# Molecular recognition of a pseudouridine synthase by a minibinder

The target was a pseudouridine synthase from Bacillota.

Target sequence: MGKIRLDKCLADMGLGTRSEVKKLLKTKQVTVNGETVTKPELKVDPDTDEILSSGEKVAYEDFEYYMLNKPQGVVSATEDNRDKTVLDCIPSRKRKDLFPVGRLDKDTEGLLLITNDGDLAHRLLSPKKHVDKTYFVRLRDELTEEDCKKLCEGVDIGEKNPTLPAVVTKTKEESRQCCITIREGKFHQVKRMFAAVDNEVVYLKRLSMGSLILDKTLEPGQYRKLSGEEIERLKNNA

Starting minibinder sequence: HNENEVREKEVDVFANGKLVQKIKVVKIGYISTAYADGIPILKERVSDSETDEINFMFHLQLLMPKIIKLREALQ

The predicted pose of the binder on its target:
Amino acid sequence: MGKIRLDKCLADMGLGTRSEVKKLLKTKQVTVNGETVTKPELKVDPDTDEILSSGEKVAYEDFEYYMLNKPQGVVSATEDNRDKTVLDCIPSRKRKDLFPVGRLDKDTEGLLLITNDGDLAHRLLSPKKHVDKTYFVRLRDELTEEDCKKLCEGVDIGEKNPTLPAVVTKTKEESRQCCITIREGKFHQVKRMFAAVDNEVVYLKRLSMGSLILDKTLEPGQYRKLSGEEIERLKNNA
Amino acid sequence: HNENEVREKEVDVFANGKLVQKIKVVKIGYISTAYADGIPILKERVSDSETDEINFMFHLQLLMPKIIKLREALQ
Repeated sequence: MGKIRLDKCLADMGLGTRSEVKKLLKTKQVTVNGETVTKPELKVDPDTDEILSSGEKVAYEDFEYYMLNKPQGVVSATEDNRDKTVLDCIPSRKRKDLFPVGRLDKDTEGLLLITNDGDLAHRLLSPKKHVDKTYFVRLRDELTEEDCKKLCEGVDIGEKNPTLPAVVTKTKEESRQCCITIREGKFHQVKRMFAAVDNEVVYLKRLSMGSLILDKTLEPGQYRKLSGEEIERLKNNA
Repeated sequence: HNENEVREKEVDVFANGKLVQKIKVVKIGYISTAYADGIPILKERVSDSETDEINFMFHLQLLMPKIIKLREALQ
């Protein structure tokens, strides 16, 4: 990591805007390697310098990775004029350049990866490298065996080609729900697939994307950082 | 009923345009065991909550692509 301006380092780490950070520096609450610093332009090396704000260590992070159990009613965007965004669900985030990977509809719940790792995001979303995504689906109508066979073989959703082969798992006794694993991410794909068999999705939850599995301890709206193991699995298996 | 109650479900797995696997799920108390062709393939603690039931079905779903690919390789 090369040297960067102190005010940029503190702002990138969530201590405020550049202007707010400059005001913070004037309060003499920031130290670099044990010495109080007030100059916002001071060059620091985040990898080797010890930066404290009010006695708390400021750890510069190039990349962040969050798992969100996205609640219904929240849009998968970095900003929105009317609706709460998925970034609003992560108040402890430090990086300003975070974005959702594999967007979920406003009314869709479940696993959403939020990161600033553009290379990982590109690989996970590549049409040629689309990883498996598994959803739990609740439906308006009963799902027949014939419908399941059509869904898993491929259906016409108005794209150039039918949907890719999928895996559908259905409990016989629970006729209005299933799990489905798809291998692509067309716009509203799961909803459009069930529409193609004359049904309607009434609840949709993403449970996994590639090797990343939604932590069952997360309630809707809750989040956590990915573990190092989860990050490595995503990078190796994407 | 109670923690000794036995509940059974049947789970159908579809791939390649057809029904490729039937799974019997037997829940005794808070332990669910899934059987493929009489062989236990998944056993977990599953409370009465919808969340735990969904997670059990999800874990079954994760196993199915491997089982289906293995069956195809043996044909």

Every structure and outcome described here was predicted by computation, and none was measured.

## The binder's strand and the target's strand edge

The first variant, F14G, was strongly disfavored by the calculation, and the starting design remained the current lead. The ring of F14, on the binder's first strand, had rested against target residues E145, C148, K149, C152 and V168, while its backbone hydrogen-bonded to that of V168. With glycine, the binder could not be placed reliably on the target. The likely cause was the loss of a large nonpolar anchor, perhaps compounded by a more flexible strand.

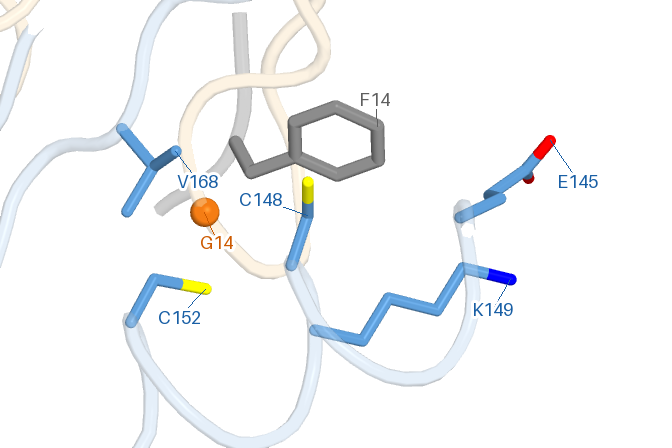
F14G laid onto the earlier design's pose, with the old side chain in gray, the new residue in orange and target residues E145, C148, K149, C152 and V168 in blue. These views use one predicted model apiece and draw its polar contacts as dashes; a bond that most other predictions lack is treated as absent in the text.

E10N, on the same strand, came out ahead in the prediction and became the current lead. Asparagine gave up the glutamate's salt bridge to target K172, but still lay against that lysine and kept the backbone hydrogen bonds with it and target E173. It added a hydrogen bond to E173. Elsewhere, binder K9 gained a salt bridge with target E174, and binder D12 came near the like-charged target E145. A neutral amide may have suited this largely acidic loop better than another carboxylate.

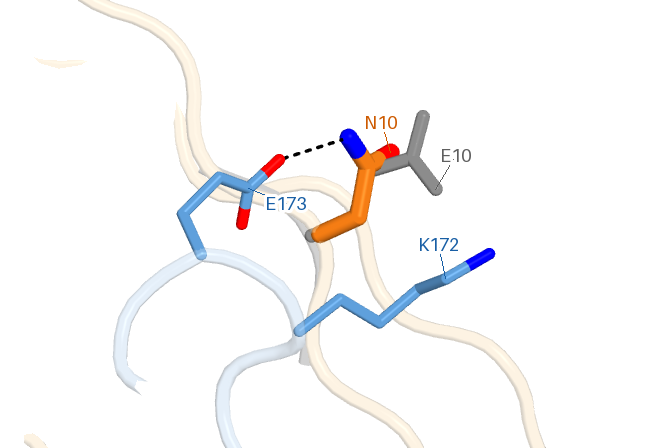
E10N beside target residues K172 and E173.

K9R left predicted affinity about the same and was not kept. The binder's lysine had touched target T171 and paired with target E174, whereas arginine retained only the T171 contact. That salt bridge apparently contributed little, as is common for ion pairs exposed to water.

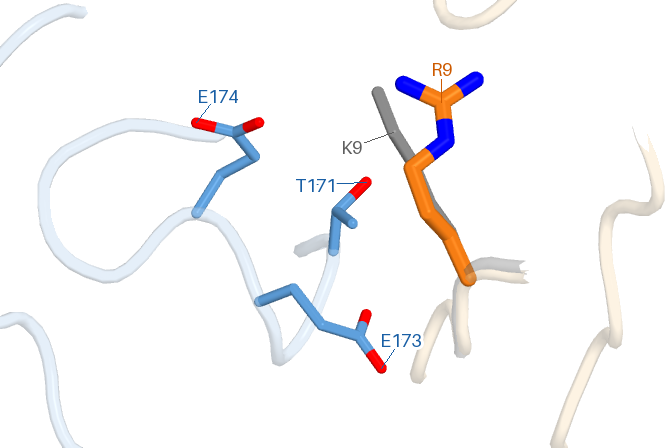
K9R with target residues T171, E173 and E174.

## The binder's helix on the target's sheet

Q61W, in the binder's helix, ranked lower than the current lead and was set aside. Glutamine had hydrogen-bonded to target T169, T181 and the backbone of V167, and had touched C179. Tryptophan made none of those bonds and lay against target F136 and C179. Binder E50 lost its salt bridge to target R138 and binder I54 lost contact with F136, while binder F58 and H59 picked up contacts with target K216. This rearrangement suggested that the bulky indole disturbed the seating of the helix.

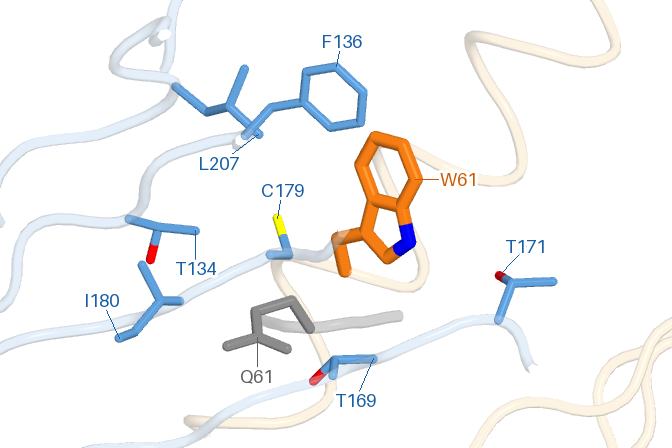
Q61W among target residues T134, F136, T169, T171, C179, I180 and L207.

The predicted effect of F58L was positive, and the change joined E10N in the current lead. Phenylalanine had reached from the helix to target T134, L207, S208 and I213. Leucine touched only T134 and L207, but binder L62, a turn away, now met I213. The smaller side chain may have let the helix settle more comfortably while keeping the patch nonpolar, even though its own reach was shorter.

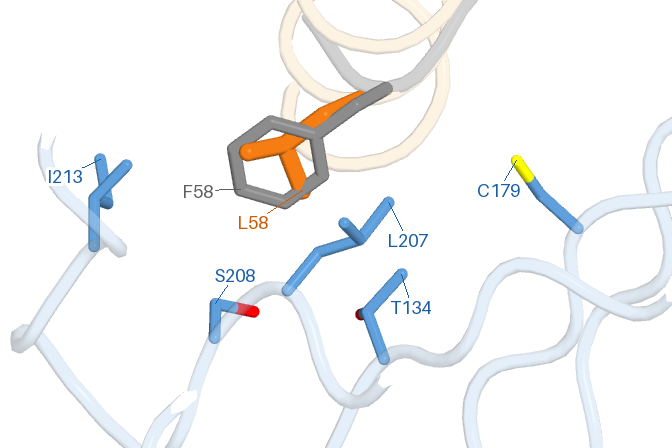
F58L facing target residues T134, C179, L207, S208 and I213.

## Surfaces around target V167 and V168

With F14M, predicted affinity was lower, so the current lead kept its phenylalanine. Methionine preserved the strand's backbone bond to target V168 and the contacts with C148, K149 and V168, but no longer reached E145 or C152. Binder V11 lost contact with target T171, binder D12 drew away from target K172 and E145, and binder K22 approached the like-charged K172. A flexible thioether probably covered this surface less fully than a flat ring and held the strand less firmly.

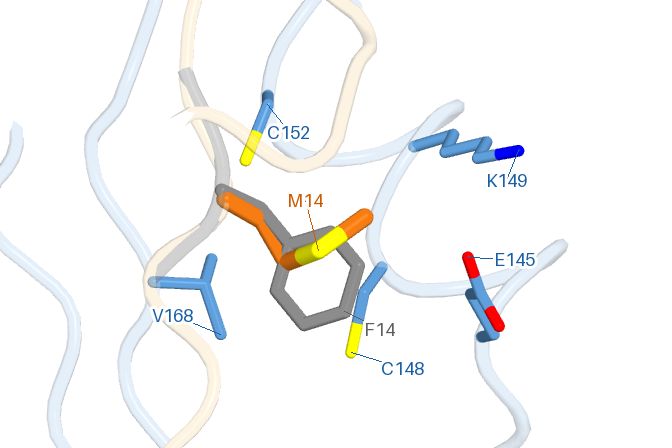
F14M against target residues E145, C148, K149, C152 and V168.

P65V was favored by the calculation and was carried forward with E10N and F58L. Proline at this helical position had made no consistent contact with the target, whereas valine nestled against target V167 and T181. Further along the helix, binder I68 gained contact with V167, and binder K69 formed a salt bridge with target D132. Proline lacks the backbone NH used in helical hydrogen bonding, so the benefit could have come from a more regular helix, from the new nonpolar contact, or from both.

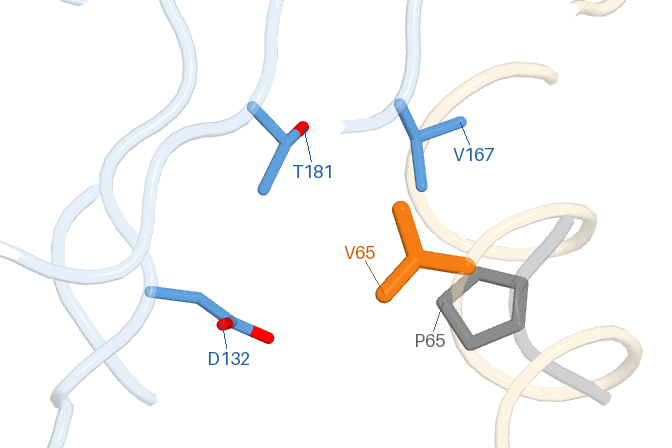
P65V near target residues D132, V167 and T181.

## Polar contacts along the strand and helix

D12E ranked level with the current lead and was not adopted. Aspartate on the binder's strand had made a backbone hydrogen bond with target K170, leaned on K172 and sat near the negative charge of E145. Glutamate kept the backbone bond and exchanged the K172 contact for a salt bridge to K170, still close to E145. Binder N10 and F14 gained packing with target E173 and K170, respectively, but these additions brought no evident net benefit.

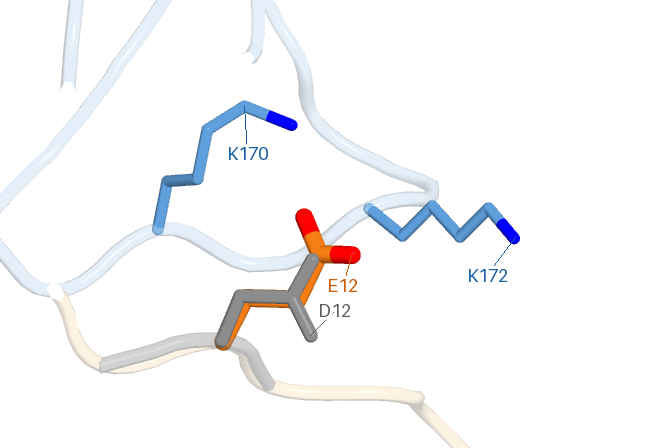
D12E alongside target residues K170 and K172.

The predicted effect of Q61I was neutral, and glutamine stayed. In the current lead, this helix residue touched target T134 and C179 and hydrogen-bonded to T169, T181 and the V167 backbone. Isoleucine lost the bonds and instead fitted against target T134, V167, T169, C179 and I180. Nonpolar contact seemed able to stand in for the polar network, which made size a likelier explanation than lost hydrogen bonds for the earlier tryptophan result.

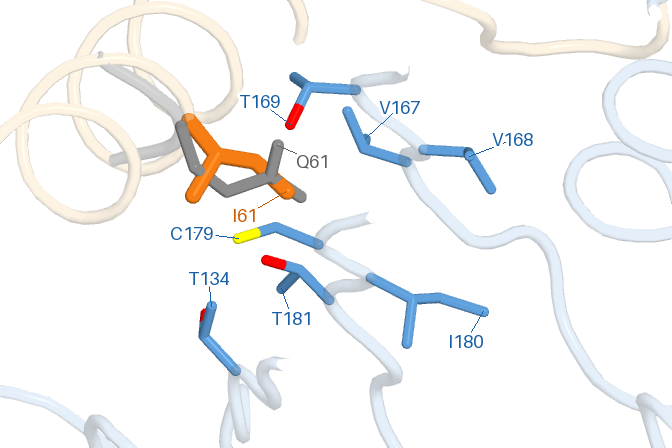
Q61I surrounded by target residues T134, V167, V168, T169, C179, I180 and T181.

D12N came out neither ahead nor behind in the prediction, leaving the current lead unchanged. Asparagine replaced the like-charge approach to target E145 with a hydrogen bond, and it preserved both the backbone bond to target K170 and the contact with K172. Although the exchange looked chemically attractive, the repulsion may have been mild to begin with, perhaps offset by the neighboring target lysines.

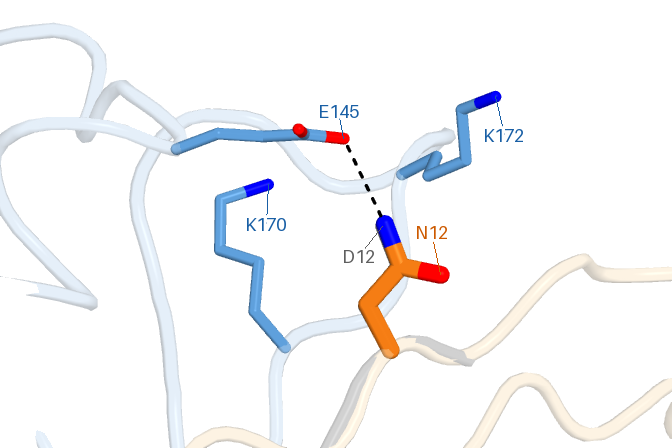
D12N with target residues E145, K170 and K172.

For N10H, predicted affinity was essentially unchanged, and asparagine was retained. Histidine reproduced its interactions: backbone pairing and side-chain contact with target K172, and hydrogen bonding with target E173. Both side chains can donate a hydrogen bond and neither is negatively charged, which plausibly set them apart from the original glutamate at this strand position.

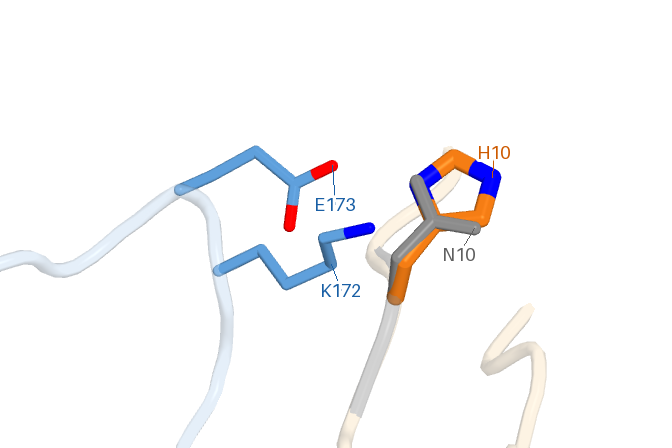
N10H next to target residues K172 and E173.

D52A made no appreciable difference to the ranking and was not carried forward. Aspartate, early in the binder's helix, had formed a salt bridge with target K216, while alanine had no lasting contact with the target. The ion pair appeared dispensable, though alanine's preference for helices could have masked a small loss.

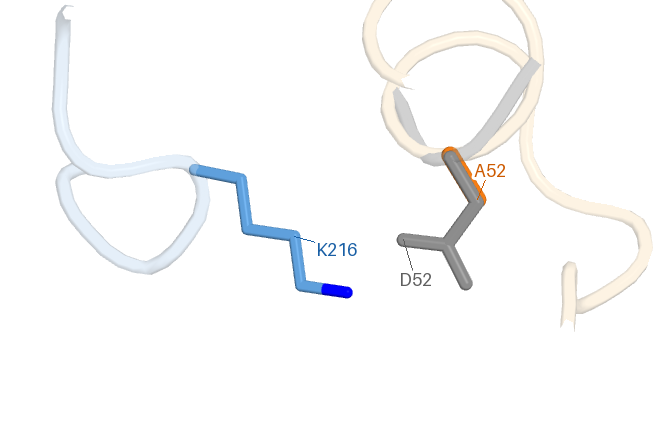
D52A and target residue K216.

The calculation had no clear preference between Q61T and the current lead, which stayed in place. Threonine touched and hydrogen-bonded to target T169, giving up glutamine's bonds to T181 and the V167 backbone as well as its contacts with T134 and C179. That so short a side chain sufficed suggested that the helix did not depend on glutamine's full network.

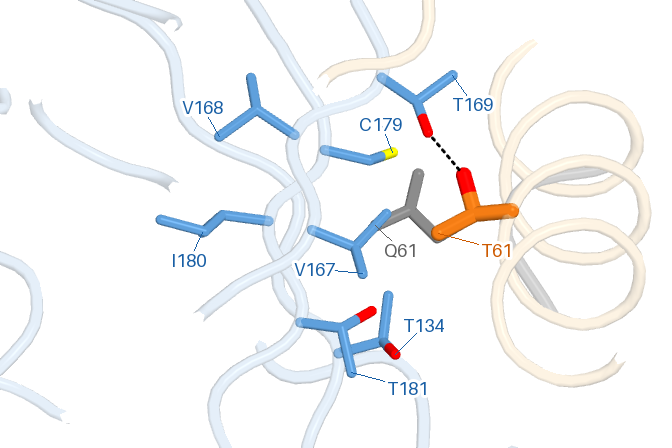
Q61T opposite target residues T134, V167, V168, T169, C179, I180 and T181.

## Side chains along the strand pairing

F14Y ranked about the same as the current lead and was not taken up. Tyrosine matched phenylalanine's contacts with target E145, C148, K149, C152 and V168 and kept the backbone bond to V168. Binder D12 no longer sat close to E145. Taken with the glycine and methionine variants, this pointed to the aromatic ring as the useful feature, with the added hydroxyl simply tolerated.

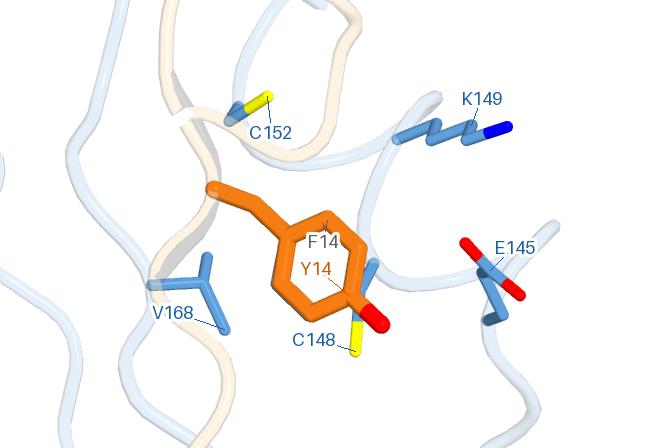
F14Y beside target residues E145, C148, K149, C152 and V168.

At the neighboring strand position, V13Y had a neutral predicted effect, and valine remained. Valine had only grazed target V167, V168 and T169, whereas tyrosine made firmer contact with T169. At the same time, binder F14 lost its packing against V168, and binder D12 moved away from target K172 and E145. The local gain may have been cancelled by looser contact on either side.

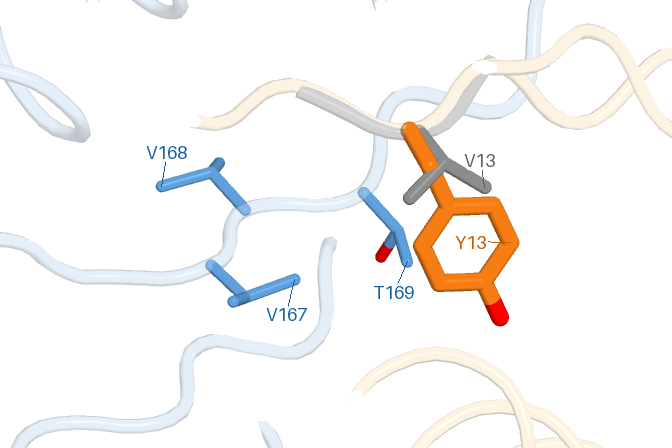
V13Y with target residues V167, V168 and T169.

## The flanks and center of the helix contact

K69H was neither favored nor disfavored by the calculation, so lysine was kept. Lysine had linked the far end of the binder's helix to target D132 through a salt bridge, while histidine only brushed D132 and target R183. Since this bridge had appeared with P65V, its removal without evident cost suggested that it was not the main source of that variant's advantage.

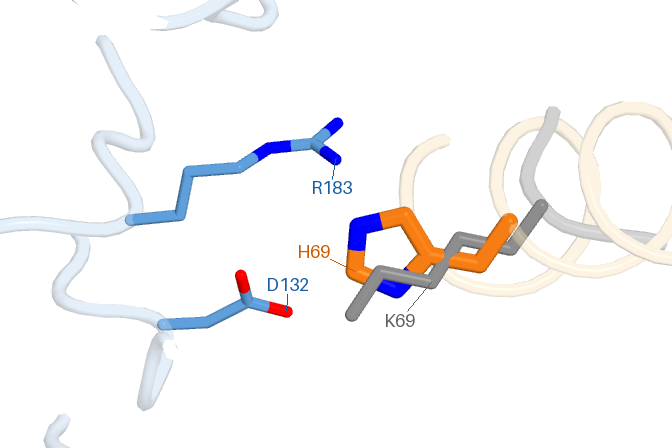
K69H near target residues D132 and R183.

Predicted affinity held steady with M57L, and the current lead again stood. Methionine on the binder's helix had made only glancing contact with target T169, T171 and C179, and leucine skimmed just T171 and C179. Neither engaged the target closely, which probably left little to gain or lose from exchanging one nonpolar side chain for the other.

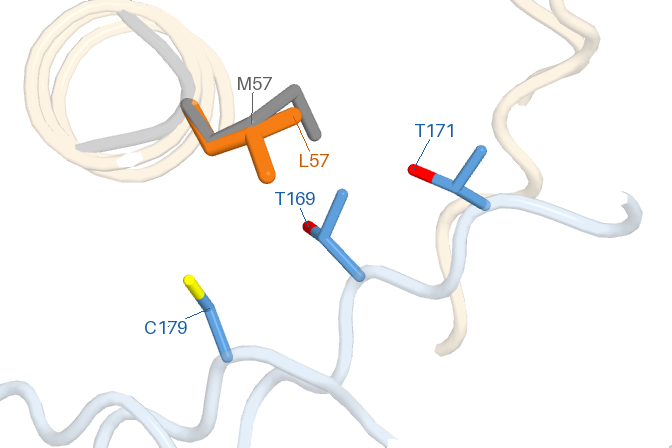
M57L alongside target residues T169, T171 and C179.

Q61N came out even with the current lead in the prediction and was not retained. The shorter amide kept glutamine's hydrogen bonds to target T169 and T181 and lay against T169 and C179, but no longer bonded to the V167 backbone or pressed against T134. As with isoleucine and threonine, the site appeared to accept a side chain of modest size despite a different set of contacts.

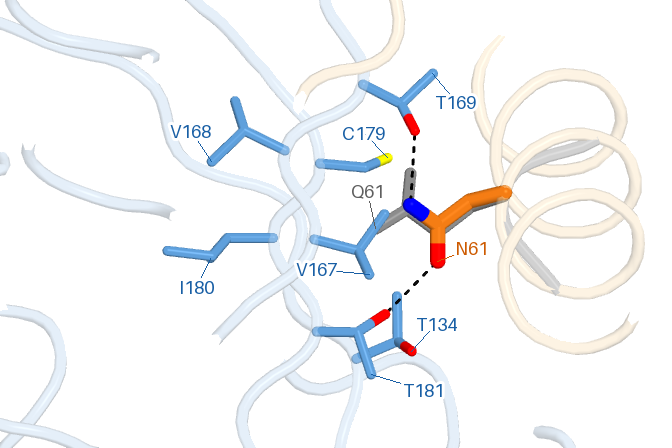
Q61N among target residues T134, V167, V168, T169, C179, I180 and T181.

## The interface as a whole

The best design overall was E10N/F58L/P65V. It ranked far higher than the starting design, and its interface was predicted with confidence.

Final minibinder sequence: HNENEVREKNVDVFANGKLVQKIKVVKIGYISTAYADGIPILKERVSDSETDEINFMLHLQLLMVKIIKLREALQ

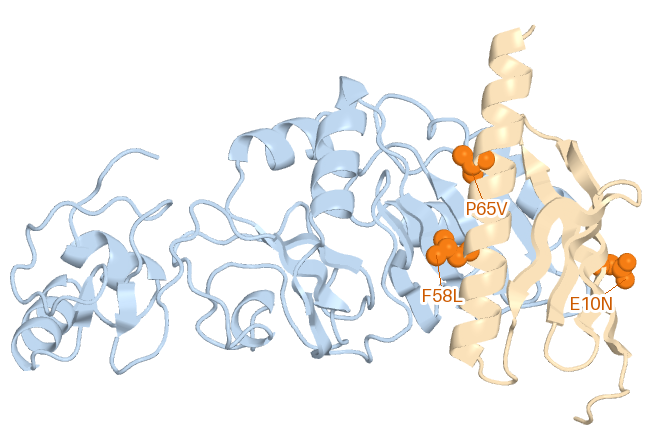
The whole final complex, with the target in pale blue, the binder in pale orange and the side chains changed by E10N/F58L/P65V as orange spheres.

The predictions favored a binder that paired a strand, backbone to backbone, with target V168, K170 and K172, and laid a helix across the adjoining sheet. On the strand, the clearest preference was for an aromatic ring at binder position 14, against the target helix bearing C148, K149 and C152. Phenylalanine and tyrosine served equally, methionine less well and glycine far less well. At binder position 10, facing the acidic loop around target E173, a neutral hydrogen-bond donor such as asparagine or histidine was preferred to glutamate.

On the binder's helix, the predictions favored compact nonpolar side chains: leucine over phenylalanine at position 58, against target T134 and L207, and valine over proline at position 65, against target V167 and T181. Binder position 61 accepted glutamine, asparagine, threonine or isoleucine, so moderate size seemed to matter more there than polarity. Individual salt bridges from binder positions 9, 12, 52 and 69 could be made or broken with little predicted effect, and the changes tried at positions 13 and 57 were similarly neutral. The features to avoid in a binder, by these calculations, were loss of the ring at 14, a negative charge at 10, a bulky aromatic at 58 or 61, and proline at 65.